Reading an antibody interface on a CBS domain protein

The surface this antibody Fv covers is a patchwork of strands, loops and helix, with hydrophobic side chains lying among charged ones. It belongs to our target, a CBS domain-containing protein from Nitrospinaceae. Every structure and every change in binding described here is a prediction, not a measurement.

Target sequence: MFEKLKAIKVSTVMTQPVVCSSADTSARDILEKLNSSGFSGMPICEENIVLGIVSEKDIMQLLLQGKSLSSTFASEFMTRDVITADQNCYMLSVVKSFIDNQILRLPITDQGKLVGIITRHDLLKFILDATPEFSLVP

Starting design: VH: EVQLVQSGAEVKKPGESLKISCKGSGYSFKYFYIGWVRQMPGKGLEWMGIIYPGDSETRYSPSFQGQVTISADKSISTAYLQWSSLKASDTAMYYCARVINTNKMLDFWGQGTLVTVSS VL: DIQMTQSPSSLSASVGDRVTITCRASQSINMYLNWYQQKPGKAPKLLIYAAFSLFSGVPSRFSGSGSGTDFTLTISSLQPEDFATYYCQQGLTYPLTFGQGTKVEVK

Predicted structure:
Amino acid sequence: MFEKLKAIKVSTVMTQPVVCSSADTSARDILEKLNSSGFSGMPICEENIVLGIVSEKDIMQLLLQGKSLSSTFASEFMTRDVITADQNCYMLSVVKSFIDNQILRLPITDQGKLVGIITRHDLLKFILDATPEFSLVP
Amino acid sequence: EVQLVQSGAEVKKPGESLKISCKGSGYSFKYFYIGWVRQMPGKGLEWMGIIYPGDSETRYSPSFQGQVTISADKSISTAYLQWSSLKASDTAMYYCARVINTNKMLDFWGQGTLVTVSS
Amino acid sequence: DIQMTQSPSSLSASVGDRVTITCRASQSINMYLNWYQQKPGKAPKLLIYAAFSLFSGVPSRFSGSGSGTDFTLTISSLQPEDFATYYCQQGLTYPLTFGQGTKVEVK
Repeated sequence: MFEKLKAIKVSTVMTQPVVCSSADTSARDILEKLNSSGFSGMPICEENIVLGIVSEKDIMQLLLQGKSLSSTFASEFMTRDVITADQNCYMLSVVKSFIDNQILRLPITDQGKLVGIITRHDLLKFILDATPEFSLVP
Repeated sequence: EVQLVQSGAEVKKPGESLKISCKGSGYSFKYFYIGWVRQMPGKGLEWMGIIYPGDSETRYSPSFQGQVTISADKSISTAYLQWSSLKASDTAMYYCARVINTNKMLDFWGQGTLVTVSS
Repeated sequence: DIQMTQSPSSLSASVGDRVTITCRASQSINMYLNWYQQKPGKAPKLLIYAAFSLFSGVPSRFSGSGSGTDFTLTISSLQPEDFATYYCQQGLTYPLTFGQGTKVEVK
């Protein structure tokens, strides 16, 4: 198992194309994209460079703050300290990132530019497919 | 094309104030961090601090906290580094750079502003 | 704060030589390590990010390796334009910190 994780680059597993929004996209428009795509969060980019990430939770928090979704923009509420991985990283590093940072999704970049995404669900599916029986190795 | 153009060299005396500038072009300035880096004559690089021009949120290196002010005017795509009272030990080259927050990499640099403080 | 220590502080090399520069962090920085090149009188330029990924336009003779605390920049066949000072920088946490630099000089 670990030998496969050391040998497989994230670029061969990641989802493409990736759904993202610009920094000046409204929270309402982001919510519409999340609903139509079935994702619980998405990257925020300018010139394909990852600036931040927005989740459904972030949008729900705007509602609790009494903010208008149509006039609050991604740049105002996105998480700017985003955990990402370079496309040349190996899957072992990706697994460690998900565990250490307790994240649901990991944008994949090439020279800071967004080229893909991998979700926790996608990662676990990859692990199941790579371990044909009962792997108990954490 | 991403460019950061800094204001010209400064010659000052101890106790004088100074504000130097860094103008960004070729990208959405307000959405990218700007960092300031000092290089004393013959020495290495020192990170001074960072600003997000979109909301002016700033963070300083502990070595520079209270020693300088970092600011930005996003309406003219310009960041600033400012001293209220210069010291001879402030003589250095000062660079601004765009910081890509995901890797904290400084991908494009200004040409530098030489500040000379002598009595 | 995370201290970054480079070695050697300087080295002499000839065109065509394989050059290796090391950088050590005082605590693990995973792969959040960037390398810069600075020529006299010029601003630094980004060479490598995320420990091993080449920045746009950087020649393939440059490579980076390492993770955790120990990192290496390698120039596989030194060219005349590679005589410069090289800096590592950690990007894991604030304050951002640089190594002291390694000057690569003509032998």

Numbering runs sequentially along each chain. Binder residues carry the label VH or VL, and unlabelled residues belong to the target. At the start, VH CDR-H1 lies against a patch around I49 and L51, CDR-H2 surrounds R80, and CDR-H3 reaches V50, V82 and T84. VL covers D86, N88, C89 and Q111. Each trial is made on the baseline, meaning the best design so far.

Our model estimates that VL Y49->I boosts binding. This framework tyrosine hydrogen bonds to D86 and the backbone of Q111, and also rests against Q111. Isoleucine keeps only the nonpolar contact. Hydrogen bonds must compete with water, so these may be worth little, though the contacts alone do not explain the gain. The substitution enters the baseline.

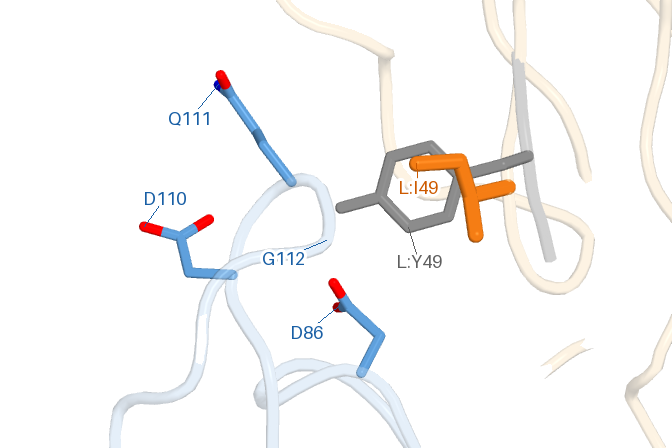
VL Y49->I near D86 and Q111, with the old side chain gray, the new one orange and target residues blue. Each close-up shows one of several predicted models, with close polar atoms joined by dashes; the text follows the consensus of the predictions, so the two can differ.

Here's the takeaway for VH D55->E: predicted binding holds steady. The aspartate forms a salt bridge with R80, while the longer glutamate finds no lasting partner. Since VH E57 also pairs with R80, this bridge may be partly redundant. The baseline keeps aspartate.

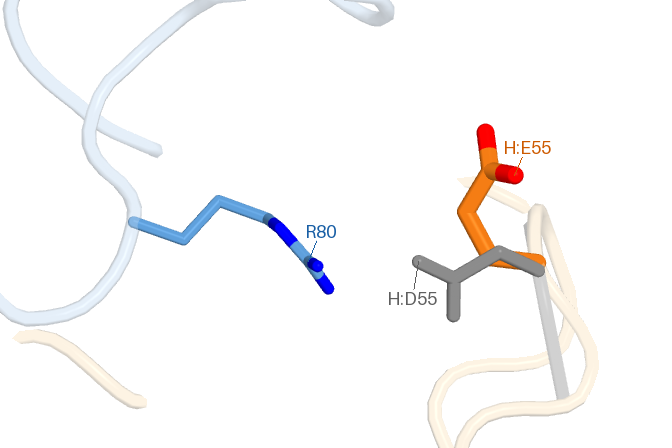
VH D55->E beside target R80.

The complex bearing VH Y31->E/VL Y32->F is predicted to be looser than the baseline. VH Y31 spreads over A23, D24, E46, L51 and S75 and hydrogen bonds to D24. Glutamate reaches only A23 and brings negative charge to an already acidic spot. At VL 32, phenylalanine still touches I83 but lacks the hydroxyl that bonds to S97. Either loss could matter, and both substitutions are dropped.

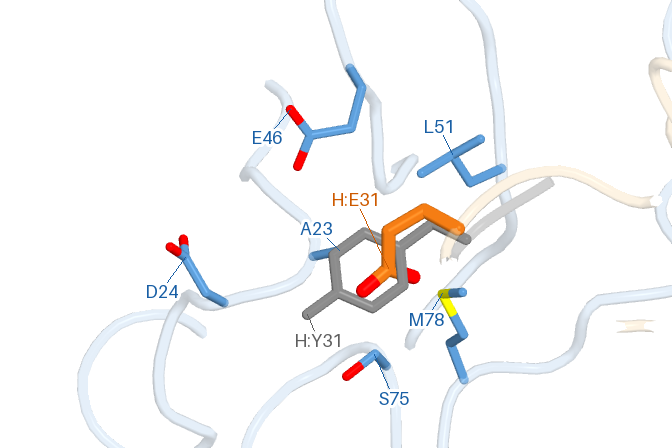
VH Y31->E among target A23, D24, E46, L51 and S75.

Our model estimates that VH F32->M/VL Y32->R strengthens binding. Flexible methionine covers the same E46, I49 and L51 as the phenylalanine. Arginine gives up the bond to S97 and only grazes I83 and T84. Elsewhere, the VH S28 backbone gains a hydrogen bond to E46, and VL S53 no longer packs against D86. We cannot divide the credit, and the pair is carried forward together.

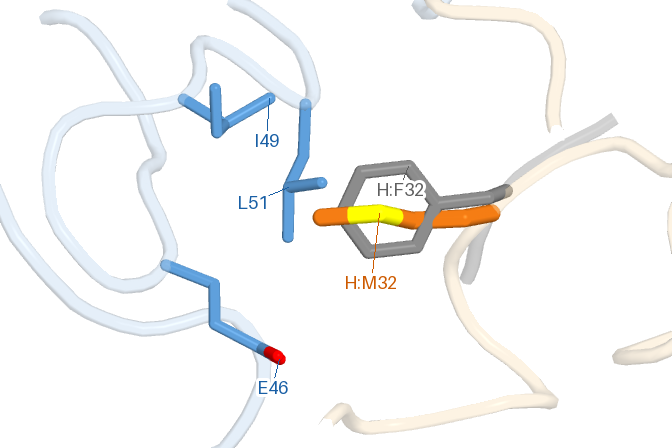
VH F32->M beside target E46, I49 and L51.

Here's the takeaway for VH Y52->R/VH D55->E/VL S53->Q: predicted binding deteriorates sharply. In the baseline, VH Y52 lies against R80, VH D55 pairs with it, and VL S53 hydrogen bonds to D86. The variant cannot be placed reliably on the target. VH D55->E was harmless alone, so suspicion falls on setting one arginine against another, or on enlarging the serine. None is kept.

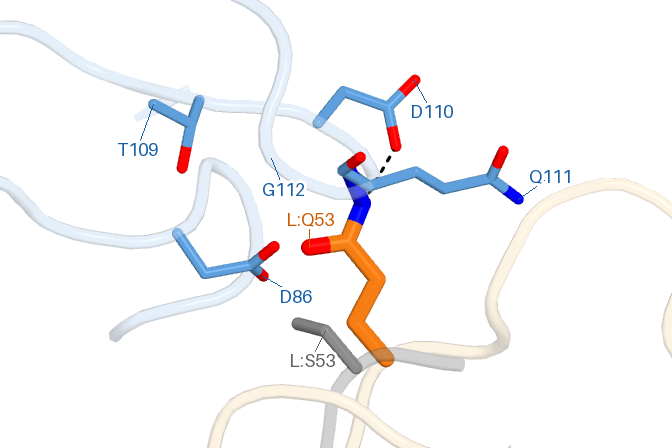
VL S53->Q near target D86 and Q111.

The complex bearing VH E57->G/VL S53->R is expected to be far looser than the baseline. Glycine removes a salt bridge to R80, and arginine replaces the small hydroxyl that meets D86. Again no trustworthy binding geometry emerges, and the baseline stands. Both this trial and the previous one disturb the R80 site while enlarging VL 53, so we cannot separate those explanations.

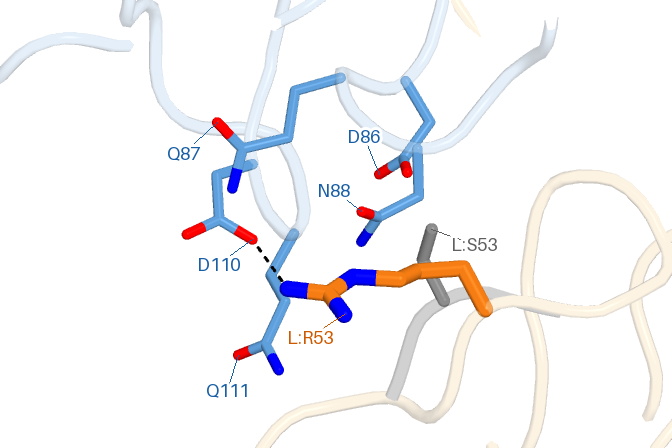
VL S53->R near target D86, N88 and Q111.

Our model estimates that VH D107->A diminishes binding. Neither side chain at this CDR-H3 position has a steady contact with the target, yet the VH S28 backbone loses its bond to E46. The effect is presumably indirect, perhaps through loop shape. The substitution is set aside.

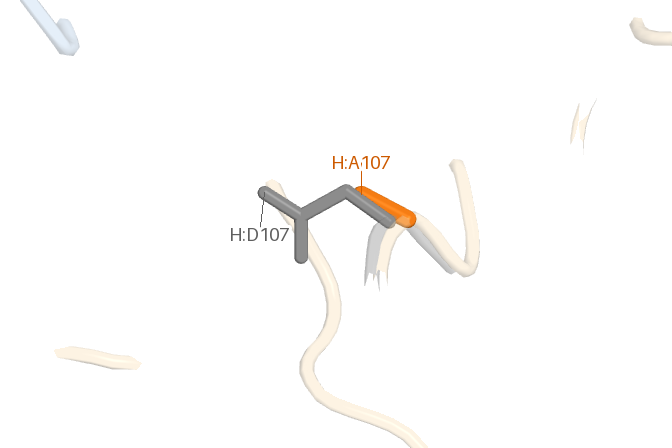
VH D107->A, with no target residue close enough to draw.

Here's the takeaway for VL L54->Q: computed binding stays about level. Leucine and glutamine both just brush Q111, which suggests that this CDR-L2 side chain contributes little. The baseline keeps leucine.

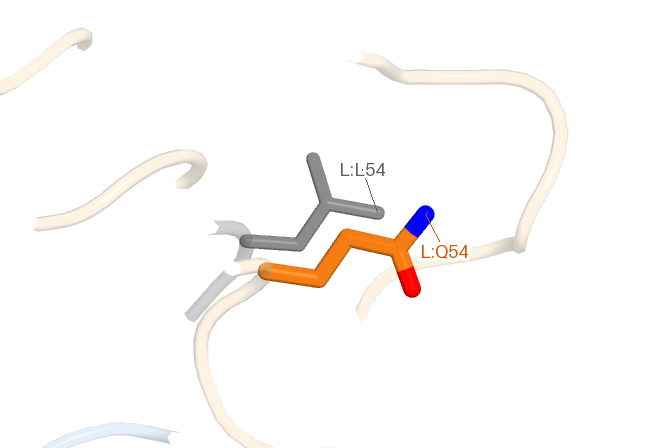
VL L54->Q, with no target residue near enough to show.

The complex bearing VH L106->A is predicted to be tighter than the baseline. Neither residue holds on to the target, but the neighbours rearrange. VH R59 gains a salt bridge with D81, VH N101 bonds to the L51 backbone, and VH T102 shifts from V50 and T84 toward T109. VH Y33 loses its bond to R80. Removing bulk may let CDR-H3 settle differently, and the alanine joins the baseline.

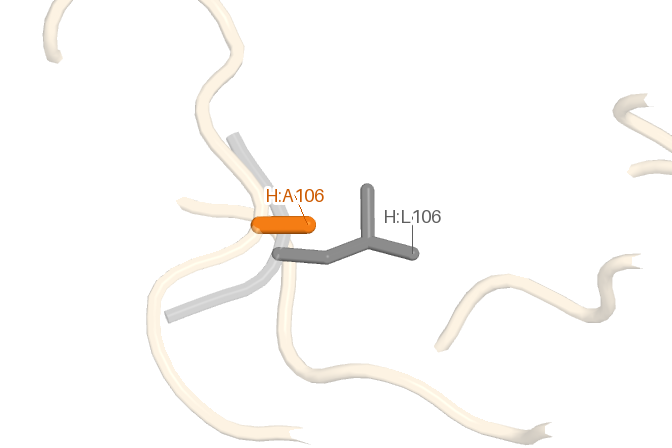
VH L106->A, with no target residue within drawing range.

Our model estimates that VH N101->H/VL M31->A weakens binding. The asparagine bonds to the backbones of L51 and R80 and touches V82. Histidine keeps the R80 bond and leans on that residue, but lets go of the other two. Alanine loses the methionine's hydrophobic contact with C89. The bridge from VH R59 to D81 also breaks, and VH T102 trades T109 and G112 for T84. The pair is discarded.

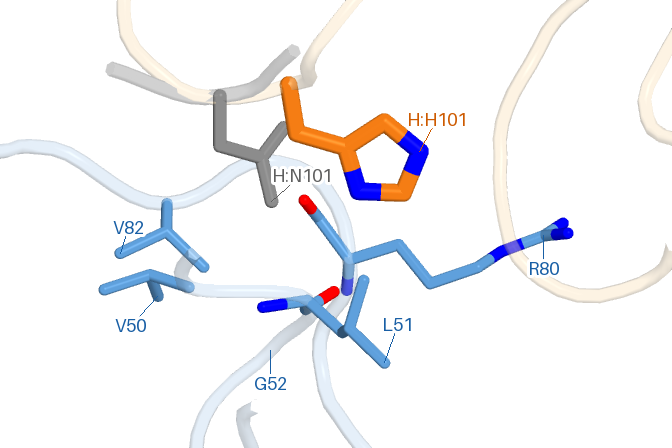
VH N101->H among target V50, L51, R80 and V82.

Here's the takeaway for VH N101->H/VH N103->S/VH D107->A: predicted binding improves. This time histidine both packs against and hydrogen bonds to D81, besides engaging R80. Serine, like the asparagine before it, only skims T84, and VH 107 stays out of contact. VH Y33 regains R80, VH T102 bonds to the V50 backbone, and E46 exchanges VH S28 and VH M32 for VH Y31. All three enter the baseline. Two of them appeared in losing trials, which suggests that their value depends on the surrounding residues.

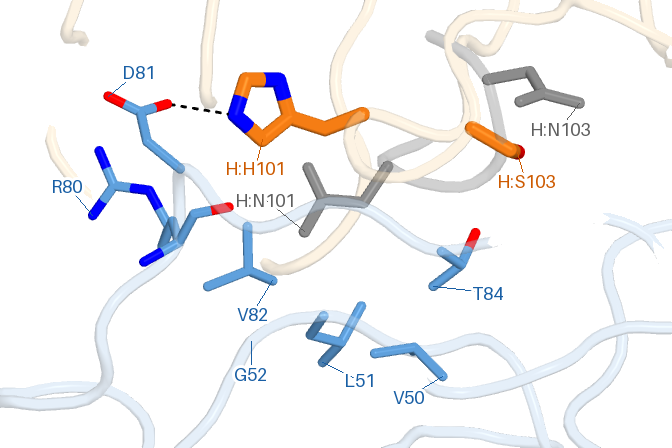
VH N101->H and VH N103->S near target R80, D81, V82 and T84.

The complex bearing VL N30->I/VL R32->D/VL F55->M is expected to be much looser than the baseline. By now VL N30 hydrogen bonds to S93 and S97, and VL R32 to S97 and the T84 backbone. Isoleucine lies against S93 and K96 but has no polar group to offer, and the short aspartate loses touch altogether. Methionine preserves the contact with Q111. VH T102 also loses its backbone pairing with T84. The lost hydrogen bonds probably outweigh some new packing elsewhere, and nothing is retained.

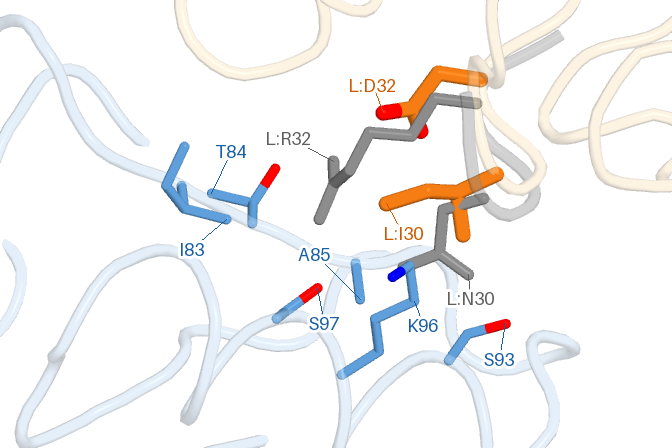
VL N30->I and VL R32->D facing target T84, S93, K96 and S97.

Our model estimates that VH S103->H greatly diminishes binding. Where serine hardly reaches T84, histidine bonds to T84 and T109 and packs against the latter. Its neighbour VH T102, however, loses its backbone pairing with T84, its bond to V50 and its contact with V82. The larger ring seems to gain contacts by dislodging more valuable ones. Serine stays.

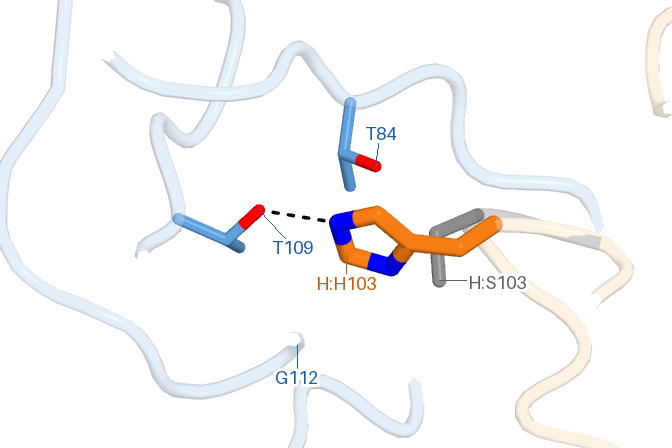
VH S103->H near target T84, T109 and G112.

Here's the takeaway for VH S28->G: predicted binding falls steeply. The serine has only a glancing contact with E46, yet the glycine variant yields no dependable complex. So small a contact does not explain this, although glycine may make CDR-H1 too flexible. The baseline is unchanged.

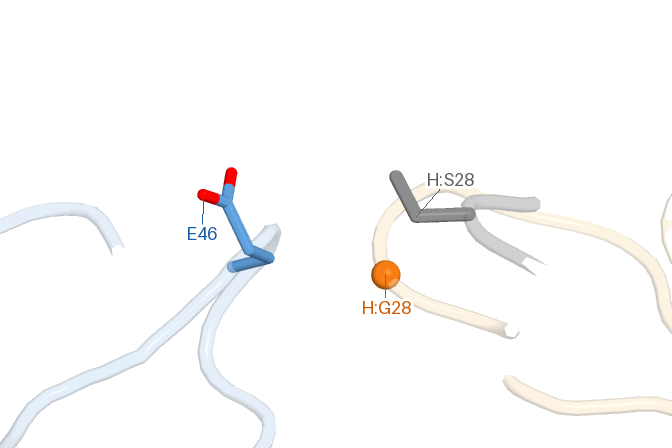
VH S28->G beside target E46.

The complex bearing VL S56->G is predicted to be about as tight as the baseline. This position bonds to Q111 through its backbone, which glycine does equally well. VL F52 picks up a contact with N88 to no evident benefit, and serine remains.

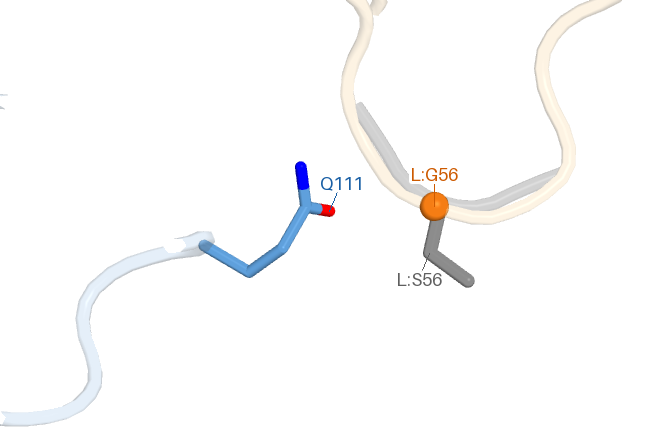
VL S56->G beside target Q111.

Our model estimates that VH G26->H severely weakens binding. The glycine sits at the fringe of the interface near E47, and with histidine the binder has no convincing placement. Glycine permits backbone angles that other residues resist, so the substitution may distort CDR-H1. It is not kept.

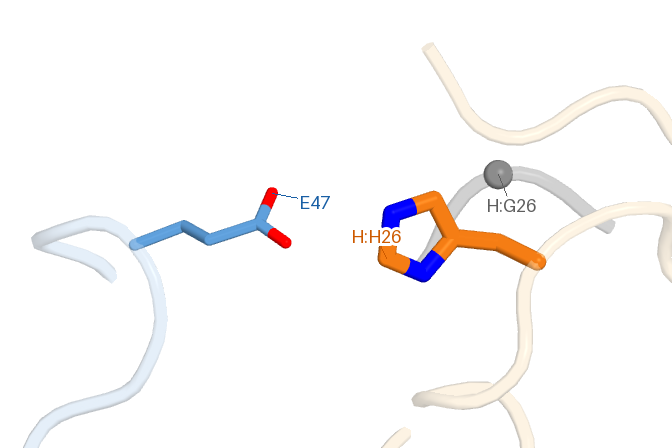
VH G26->H near target E47, with the variant laid onto the earlier design's pose.

The best design overall carries VH F32->M/VH N101->H/VH N103->S/VH L106->A/VH D107->A/VL Y32->R/VL Y49->I. It is predicted to bind far better than the start, and its interface is modelled with confidence.

Final design: VH: EVQLVQSGAEVKKPGESLKISCKGSGYSFKYMYIGWVRQMPGKGLEWMGIIYPGDSETRYSPSFQGQVTISADKSISTAYLQWSSLKASDTAMYYCARVIHTSKMAAFWGQGTLVTVSS VL: DIQMTQSPSSLSASVGDRVTITCRASQSINMRLNWYQQKPGKAPKLLIIAAFSLFSGVPSRFSGSGSGTDFTLTISSLQPEDFATYYCQQGLTYPLTFGQGTKVEVK

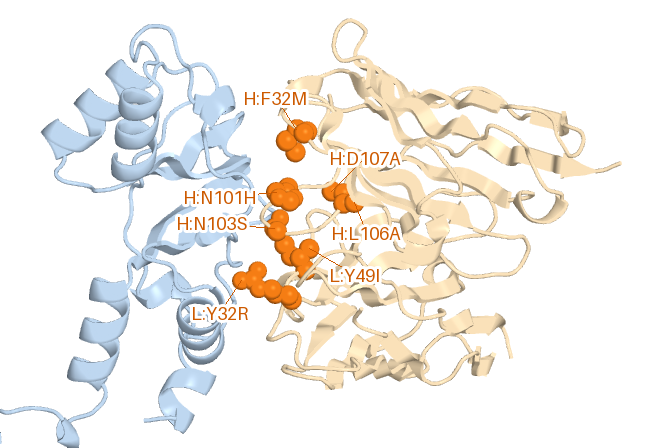
The whole final complex, target pale blue and binder pale orange, with side chains that differ from the start as orange spheres.

What does this target want from a binder? The predictions favor surrounding R80 with the aromatic VH Y33 and VH Y52 and the acidic VH E57, with some freedom at VH 55. Beside it, D81 takes VH R59 and VH H101. The patch around A23, I49 and L51 suits broad or hydrophobic side chains, namely VH Y31, VH M32 and VH I100. VH T102 sits against V50, V82 and T84, apparently helped by small residues at VH 103 and VH 106.

On the VL side, the predictions favor hydrogen bond donors at VL 30 and VL 32 for S93, S97 and T84, methionine at VL 31 for C89 and Y90, serine at VL 53 for D86, and isoleucine over tyrosine at VL 49. They argue against bulk at VH 103 and against replacing VH G26 with histidine or VH S28 with glycine. With less certainty, since these substitutions came in groups, they also discourage positive charge beside R80, acids at VH 31 or VL 32, and long side chains at VL 53.